Side-chain swaps in a nanobody against a DUF732 protein

The target was a DUF732 domain-containing protein from Oscillatoriales.

Target sequence: MLKTSLACLSTSLVLCSLTPAYAQEFDTVLQELLTPEELQIHQQVGSQQAQQLGQNACNALAAGSSVEDFATEVAESLAQENLPQAQLQARGLYSGKVIAVGVALFCPDRFSQLQGL

Starting nanobody, numbered sequentially along the chain: QVQLQESGGGLVQPGGSLRLSCTASESLLSMIVVGWYRQISGKERELVARISRSGSITDYSDSVKGRFTITRDNTKNTVYLQMNSLKRGDTAVYYCNALHLYRDTIRDIWGQGTQVTVSS

The two are predicted to dock like this:
């Protein structure tokens, strides 16, 4: 199984990281939302990369991007990995849940921007 | 339907204190974040304080740091906002908000608001 690198949207080469408390709470909440198939995807992607996607979503919303534009960027990045269609769809659903949890925990004041979808 | 009930608002002199309560109709363990927001007349609603489900994450707006404290009591399904050293600029309607984890979704739930008025 290939690990998908969910790159930080920052131009910095420094890894984006969270305090242990944020990281642990993020992972616990995310796993409560995931289906068994999505949990398998999460094990391959890894908690750090998932947290980075959540943080990237908050950064994009803070910079004025719509949630639709950010979701499109994520979908385009996934499409470049040449995955079978079923795997691509499952990765898309997983990524959407990662984004929702990330916004809920990292920037909850922006959560209403997700509900417009 | 999950409901949030605020209480504890009222009239207080500058320098005084109030404690707001937000009681959920379901377990707080299903609320991944609970926060207090306020709407000053003529302005957009703004974050005041928030606390995560575990209590390990708390954040405050700069305007209230050191004066306000958010806490939770899971046995009473209640989140509190202790407001000390109140200023006239703290006058607002205070709203409780919860991000409710329900099945495979997260839902945004708001209380009805409670008025806080700081005046001599």

Nothing was measured experimentally; all structures and binding effects were computed predictions.

For the V33Y/I57V variant, predicted affinity fell sharply relative to the starting design. In the binder's CDR1, Val33 had only grazed target Ala104 and Leu105, whereas tyrosine lay against Leu105 and Pro108. In CDR2, Val57 kept isoleucine's contact with target Tyr22 and added Ala21. The rigid ring may have been hard to accommodate, but the contacts did not explain the loss, and neither swap was tested alone. The starting nanobody remained the working design.

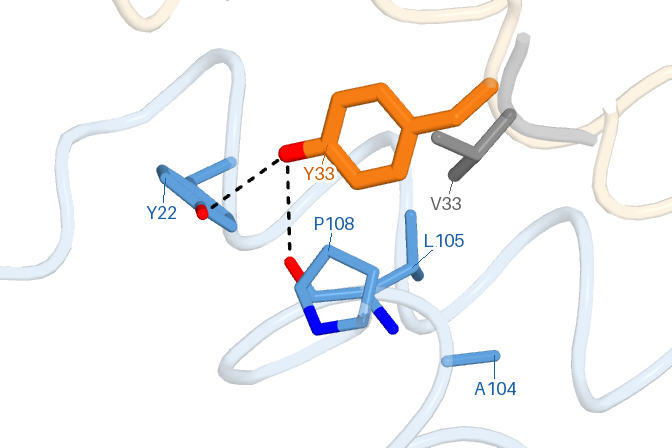
V33Y is shown near target Tyr22, Ala104, Leu105 and Pro108, with the old side chain gray, the new one orange and target residues blue. Only one of the repeated predictions is pictured each time, with dashes for its possible hydrogen bonds; the discussion ignores those that don't recur across predictions.

With D104Y, the modelled complex stayed about as stable as before. Asp104 in CDR3 had brushed target Leu33 and Lys97, and the larger tyrosine spread across Leu33, Leu34 and Thr35. Elsewhere, binder Asp59 lost its hydrogen bond to target Tyr22, which may have offset the added packing. The swap was not kept.

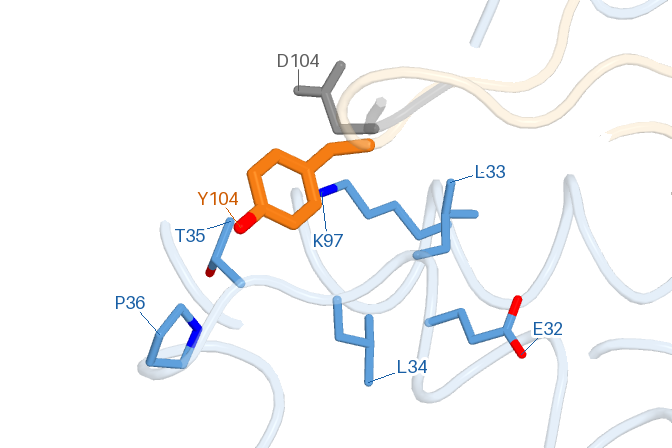
D104Y is shown with target Leu33, Leu34, Thr35 and Lys97.

The predicted effect of R50K on binding was favorable. Like the arginine it replaced in CDR2, lysine hydrogen-bonded to target Tyr22 and the backbone of Leu105, and rested on Pro108. The binder's framework residue Leu47 also gained contact with target Asp109. Lysine carries the same charge on a smaller end group, which perhaps let the neighboring framework settle closer. This variant became the working design.

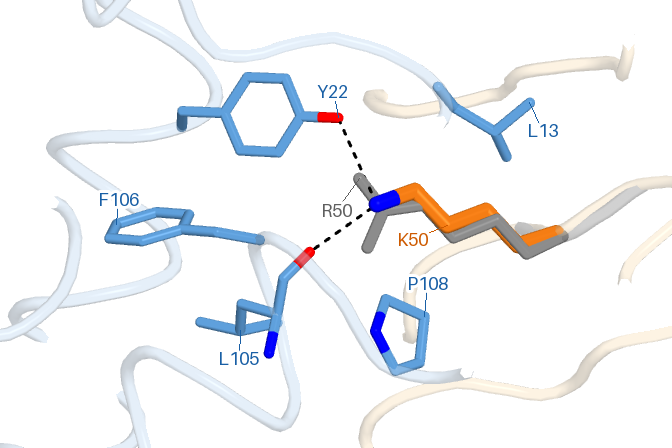
R50K is shown near target Tyr22, Leu105 and Pro108, with the old binder laid onto the new pose.

T105N gave essentially no change in predicted binding. Threonine and asparagine at this CDR3 position both merely skimmed target Leu33, so exchanging one small polar side chain for another probably had little to act on. Thr105 stayed.

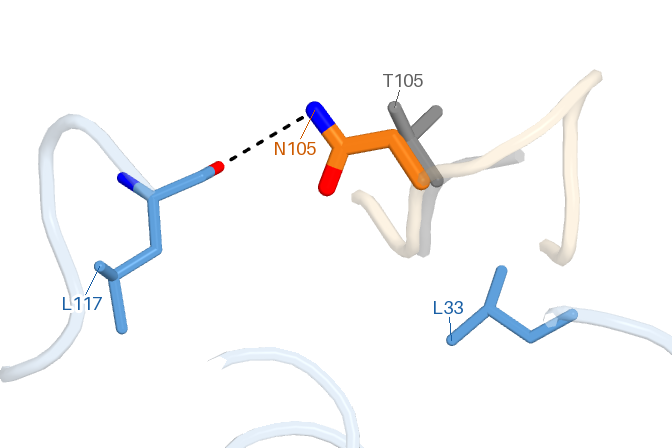
T105N is shown with target Leu33 and Leu117.

Relative to the working design, D108F greatly weakened the predicted association. Asp108 in CDR3 had rested against target Phe111, but with phenylalanine in its place the binder could not be positioned reliably. An aromatic neighbor on the target was therefore no guarantee that a second ring would fit. The site may prefer a smaller or more polar side chain, and the swap was dropped.

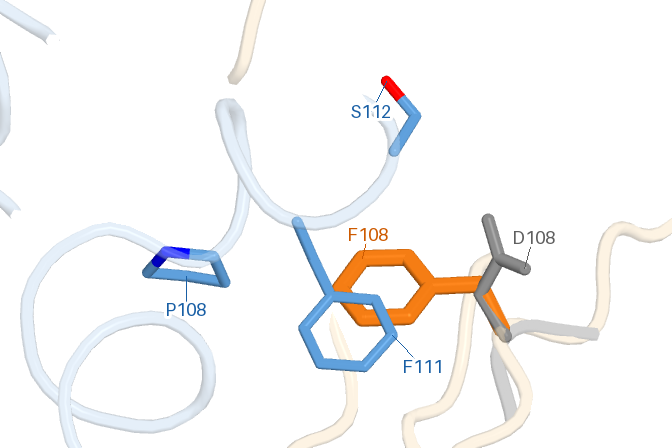
D108F is shown near target Pro108, Phe111 and Ser112, with the variant laid onto the earlier design's pose.

For the S56Y/I57L variant, computed affinity fell. In CDR2, Ser56 had hydrogen-bonded to target Glu25, and tyrosine traded that bond for contact with Ala21. Binder Ile57 had by then spanned target Ala21, Tyr22 and Glu25, while leucine reached only Tyr22. Binder Lys50 also lost its bond to the target's Leu105 backbone, and binder Leu101 left target Glu32. Losing hydrogen bonds plausibly contributed, though the two swaps could not be judged separately. Neither was kept.

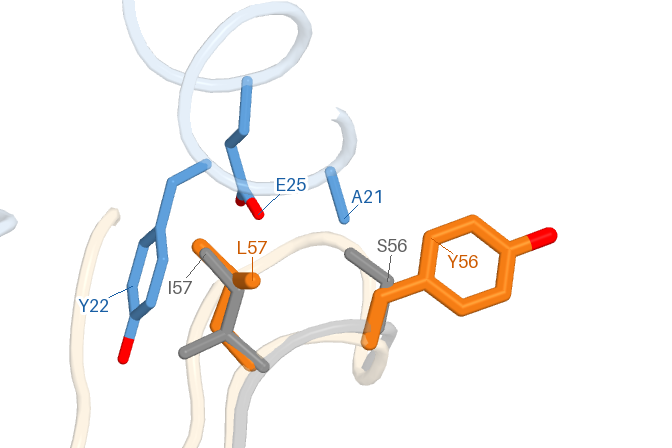
S56Y/I57L is shown with target Ala21, Tyr22 and Glu25.

Owing to K50G/D108E, the modelled complex strengthened. Glycine in CDR2 gave up all of lysine's contacts with target Tyr22, Leu105 and Pro108. In CDR3, Glu108 only lightly touched target Phe111, Ser112 and Gln115, where aspartate had packed against Phe111. Binder Ile57 and Leu101 also lost contact with target Glu25 and Glu32, respectively. These losses did not explain the gain, although removing a charged side chain from an interface can spare the cost of stripping away its water. Both swaps entered the working design.

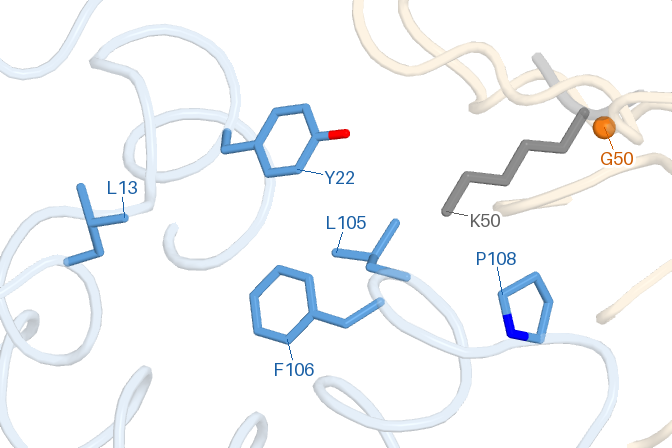
K50G is shown with target Tyr22, Leu105, Phe106 and Pro108.

The computed effect of I106P/E108D was strongly unfavorable. Ile106 in CDR3 had nestled among target Leu33, Ala100, Val101 and Phe111, a hydrophobic patch. The variant adopted a different pose, with its Pro106 against target Val67, Ala71 and Ala100, and its Asp108 leaving the Phe111 area for a salt bridge with target Arg110. Since earlier working designs had carried Asp108, the short, backbone-constraining proline was the likelier cause. The pair was discarded.

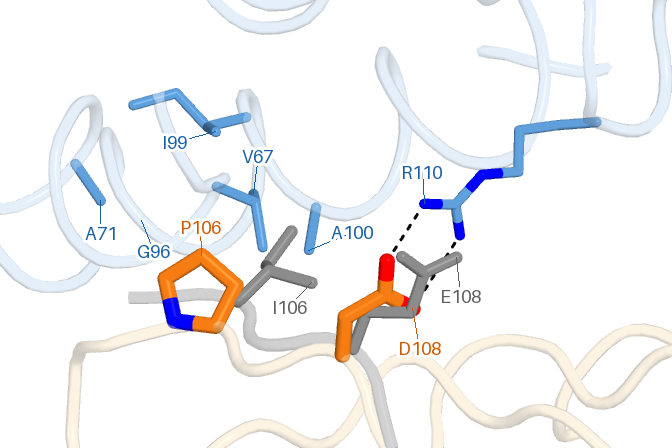
I106P/E108D is shown near target Val67, Ala71, Ala100 and Arg110, with the old binder laid onto the new pose.

L101W made a far worse predicted binder. Tryptophan kept this CDR3 position's contact with target Leu33 and reached Lys97, but the pose shifted. Binder Ile32, Ser52 and Ile57 picked up contacts, while binder Leu47 parted from target Asp109 and binder Ile106 from target Leu33. The bulky ring seemed to push the nanobody into a poorer fit, and Leu101 was retained.

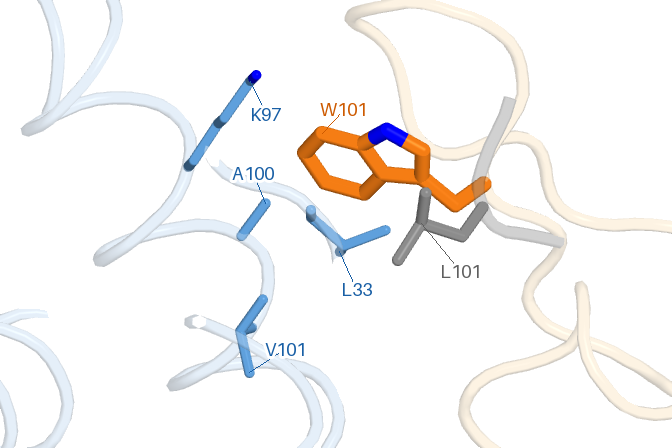
L101W is shown near target Leu33, Lys97, Ala100 and Val101, with the old binder laid onto the new pose.

Relative to the working design, S54T/I106W greatly weakened the modelled association. In CDR2, Thr54 preserved serine's backbone and side-chain hydrogen bonds to target Glu25 and added some packing there. In CDR3, Trp106 still met target Leu33, Ala100 and Phe111 but lost Val101. With the bonds to Glu25 intact, suspicion fell mainly on the flat indole ring, which may have matched the patch less well than branched isoleucine. Neither swap went forward.

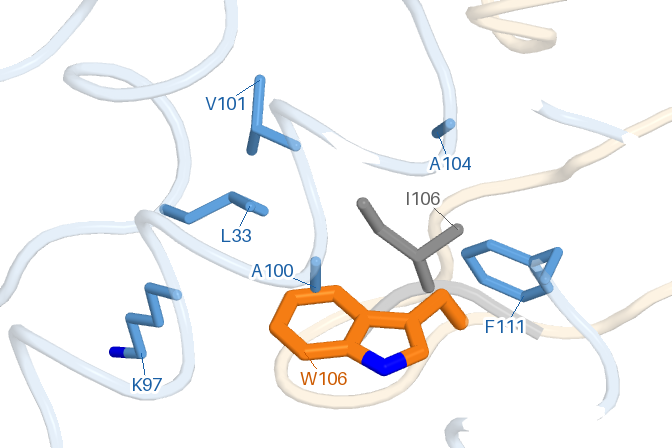
I106W is shown with target Leu33, Ala100, Val101 and Phe111.

For the I32V variant, expected affinity stayed about level. Both side chains at this CDR1 position leaned on target Val29. Valine is one carbon smaller but branches at the same point, which apparently sufficed for this nonpolar contact. The working design kept Ile32.

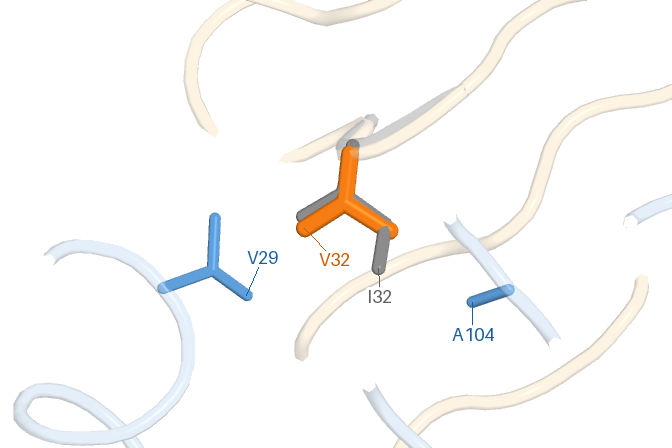
I32V is shown with target Val29 and Ala104.

Owing to I32L/L101M, the predicted complex weakened greatly. Binder Leu32 moved from target Val29 to Val101 and Ala104, while binder Met101 stayed on target Leu33 as leucine had. The pose shifted: binder Val33 lost the packing it had by then on target Leu105 and Pro108, framework Tyr37 slid from target Asp109 to Phe111, and binder Ser52 and Ile57 gained packing on target Glu25. Given the tolerance for valine, position 32 may need branching close to the backbone, though methionine could also have been responsible. Both swaps were dropped.

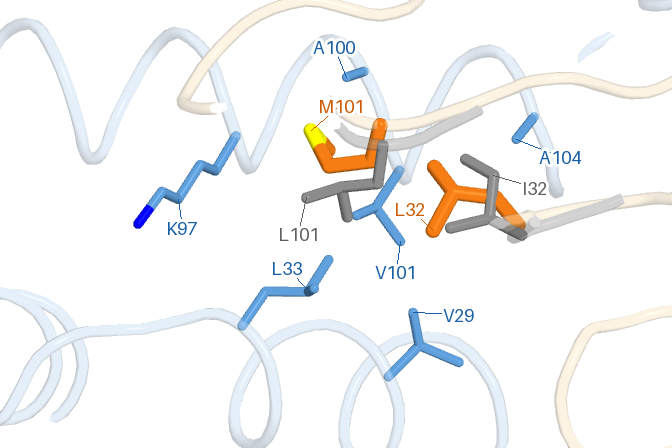
I32L/L101M is shown near target Val29, Leu33, Val101 and Ala104, with the old binder laid onto the new pose.

The predicted effect of V33M/T58I was favorable. Met33 in CDR1 covered target Leu105 and Pro108, as valine had, and neither threonine nor isoleucine at CDR2 position 58 made lasting contact with the target. Flexible methionine may have fitted this nonpolar surface better than valine or the tyrosine tried earlier, or Ile58 may have helped indirectly; the contacts did not settle which. The working design took on both swaps.

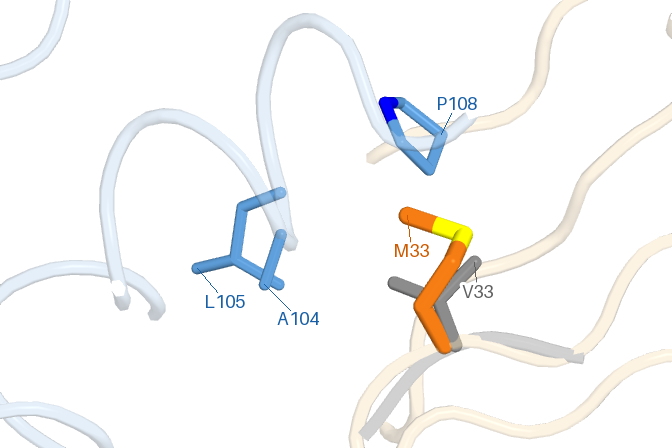
V33M is shown with target Ala104, Leu105 and Pro108.

I57Y/I106N made a far worse binder in the predictions. Ile57 in CDR2 had lain against target Tyr22, Leu105 and Phe106, and Ile106 in CDR3 against target Leu33, Ala100, Val101 and Phe111. No dependable pose emerged for the variant, so its contacts were unknown. Polar asparagine would be expected to suit a hydrophobic patch poorly, and tyrosine may have crowded its own site. Both isoleucines stayed.

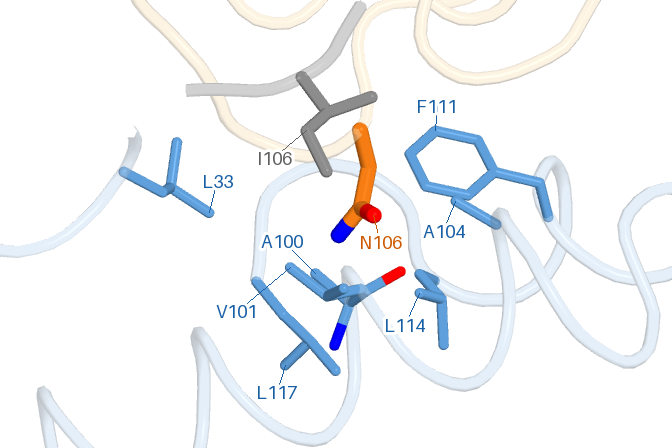
I106N is shown near target Leu33, Ala100, Val101 and Phe111, with the variant laid onto the earlier design's pose.

Relative to the working design, T105Y did not appreciably alter the computed association. Even this large ring in CDR3 made only glancing contact with target Leu33, as threonine had, although binder Ile32 gained contact with target Leu105. Together with the asparagine result, this suggested that binder position 105 was peripheral. The swap was not adopted.

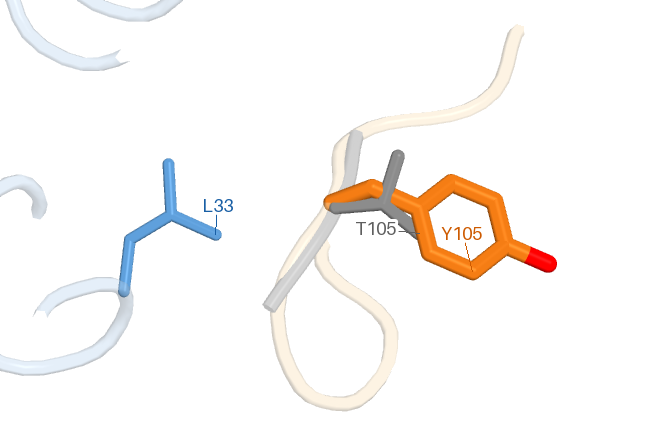
T105Y is shown with target Leu33.

For the S52L/R103G variant, predicted affinity fell. Leucine in CDR2 replaced Ser52's hydrogen bond to target Glu25 with packing on Tyr22, and binder Arg53 and Ser54 lost their backbone bonds to the same glutamate. Binder Met33 also left target Leu105, while binder Tyr60 reached target Pro108. In CDR3, position 103 hardly met target Glu32 and Leu33 as either arginine or glycine, so the disrupted network around Glu25 was the more plausible cause. Neither swap was kept.

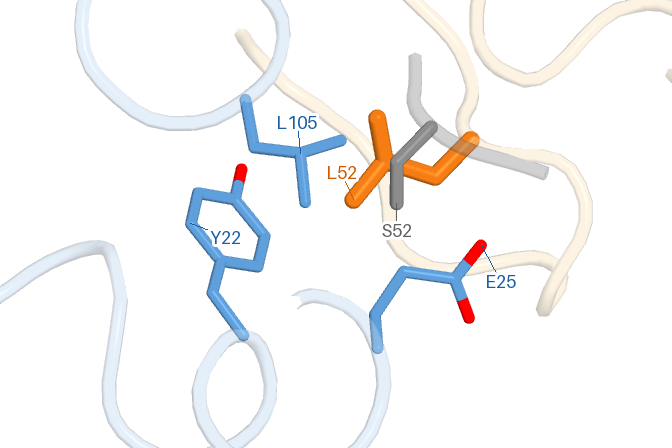
S52L is shown with target Tyr22, Glu25 and Leu105.

Owing to L101Y/I106V, the modelled complex became much weaker. In CDR3, Tyr101 pressed on target Leu33, where leucine had by then only brushed Val29, Glu32 and Leu33. Binder Val106 kept target Phe111 and formed a backbone hydrogen bond to Gln115, but lost Leu33, Ala100 and Val101. Elsewhere, the binder gained packing through Ile32 on target Leu105 and through Ser52 and Ile57 on target Glu25, while its Ser56 left target Ala21 and its Ile57 left target Leu105 and Phe106. Poorer coverage of the hydrophobic surfaces probably outweighed the gains, though either swap could have caused it. Both were discarded.

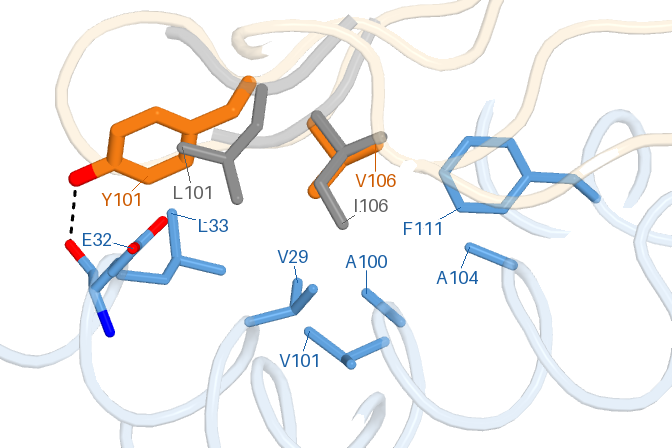
L101Y/I106V is shown with target Val29, Glu32, Leu33, Ala100, Val101 and Phe111.

The best design overall carried V33M/R50G/T58I/D108E. It was predicted to bind far better than the starting nanobody, and its interface was modelled with confidence.

Final sequence: QVQLQESGGGLVQPGGSLRLSCTASESLLSMIMVGWYRQISGKERELVAGISRSGSIIDYSDSVKGRFTITRDNTKNTVYLQMNSLKRGDTAVYYCNALHLYRDTIREIWGQGTQVTVSS

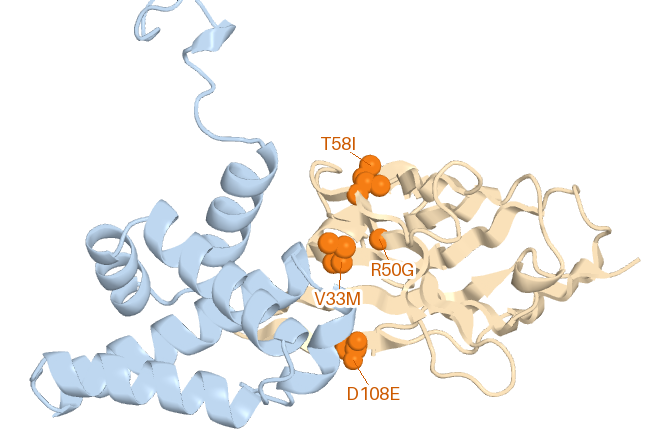
The whole final complex is shown with the target pale blue, the binder pale orange and the side chains that differ from the start as orange spheres.

Against this target, the predictions favored a polar CDR2 grip combined with aliphatic packing. Binder Ser52, Ser54, Ser56 and the Arg53 backbone hydrogen-bonded to target Glu25, and the Arg53 side chain paired with target Glu32. Binder Ile106 filled the target patch of Leu33, Ala100, Val101 and Phe111, and every variant that replaced it fared far worse, although each carried a second swap. Around it, binder Leu99 covered target Ala104 and Phe111, binder Ile57 covered target Tyr22, Leu105 and Phe106, and isoleucine or valine at binder position 32 met target Val29. Framework Tyr37 and Leu47 held target Asp109.

On the binder, the predictions also favored Gly50 together with Glu108, and Met33 together with Ile58, while the swaps at positions 104 and 105 made little difference. They argued against aromatic rings at positions 101 and 108 and, less directly, at 33, 57 and 106, and against giving up the small hydrogen-bonding side chains around target Glu25 for bulkier ones.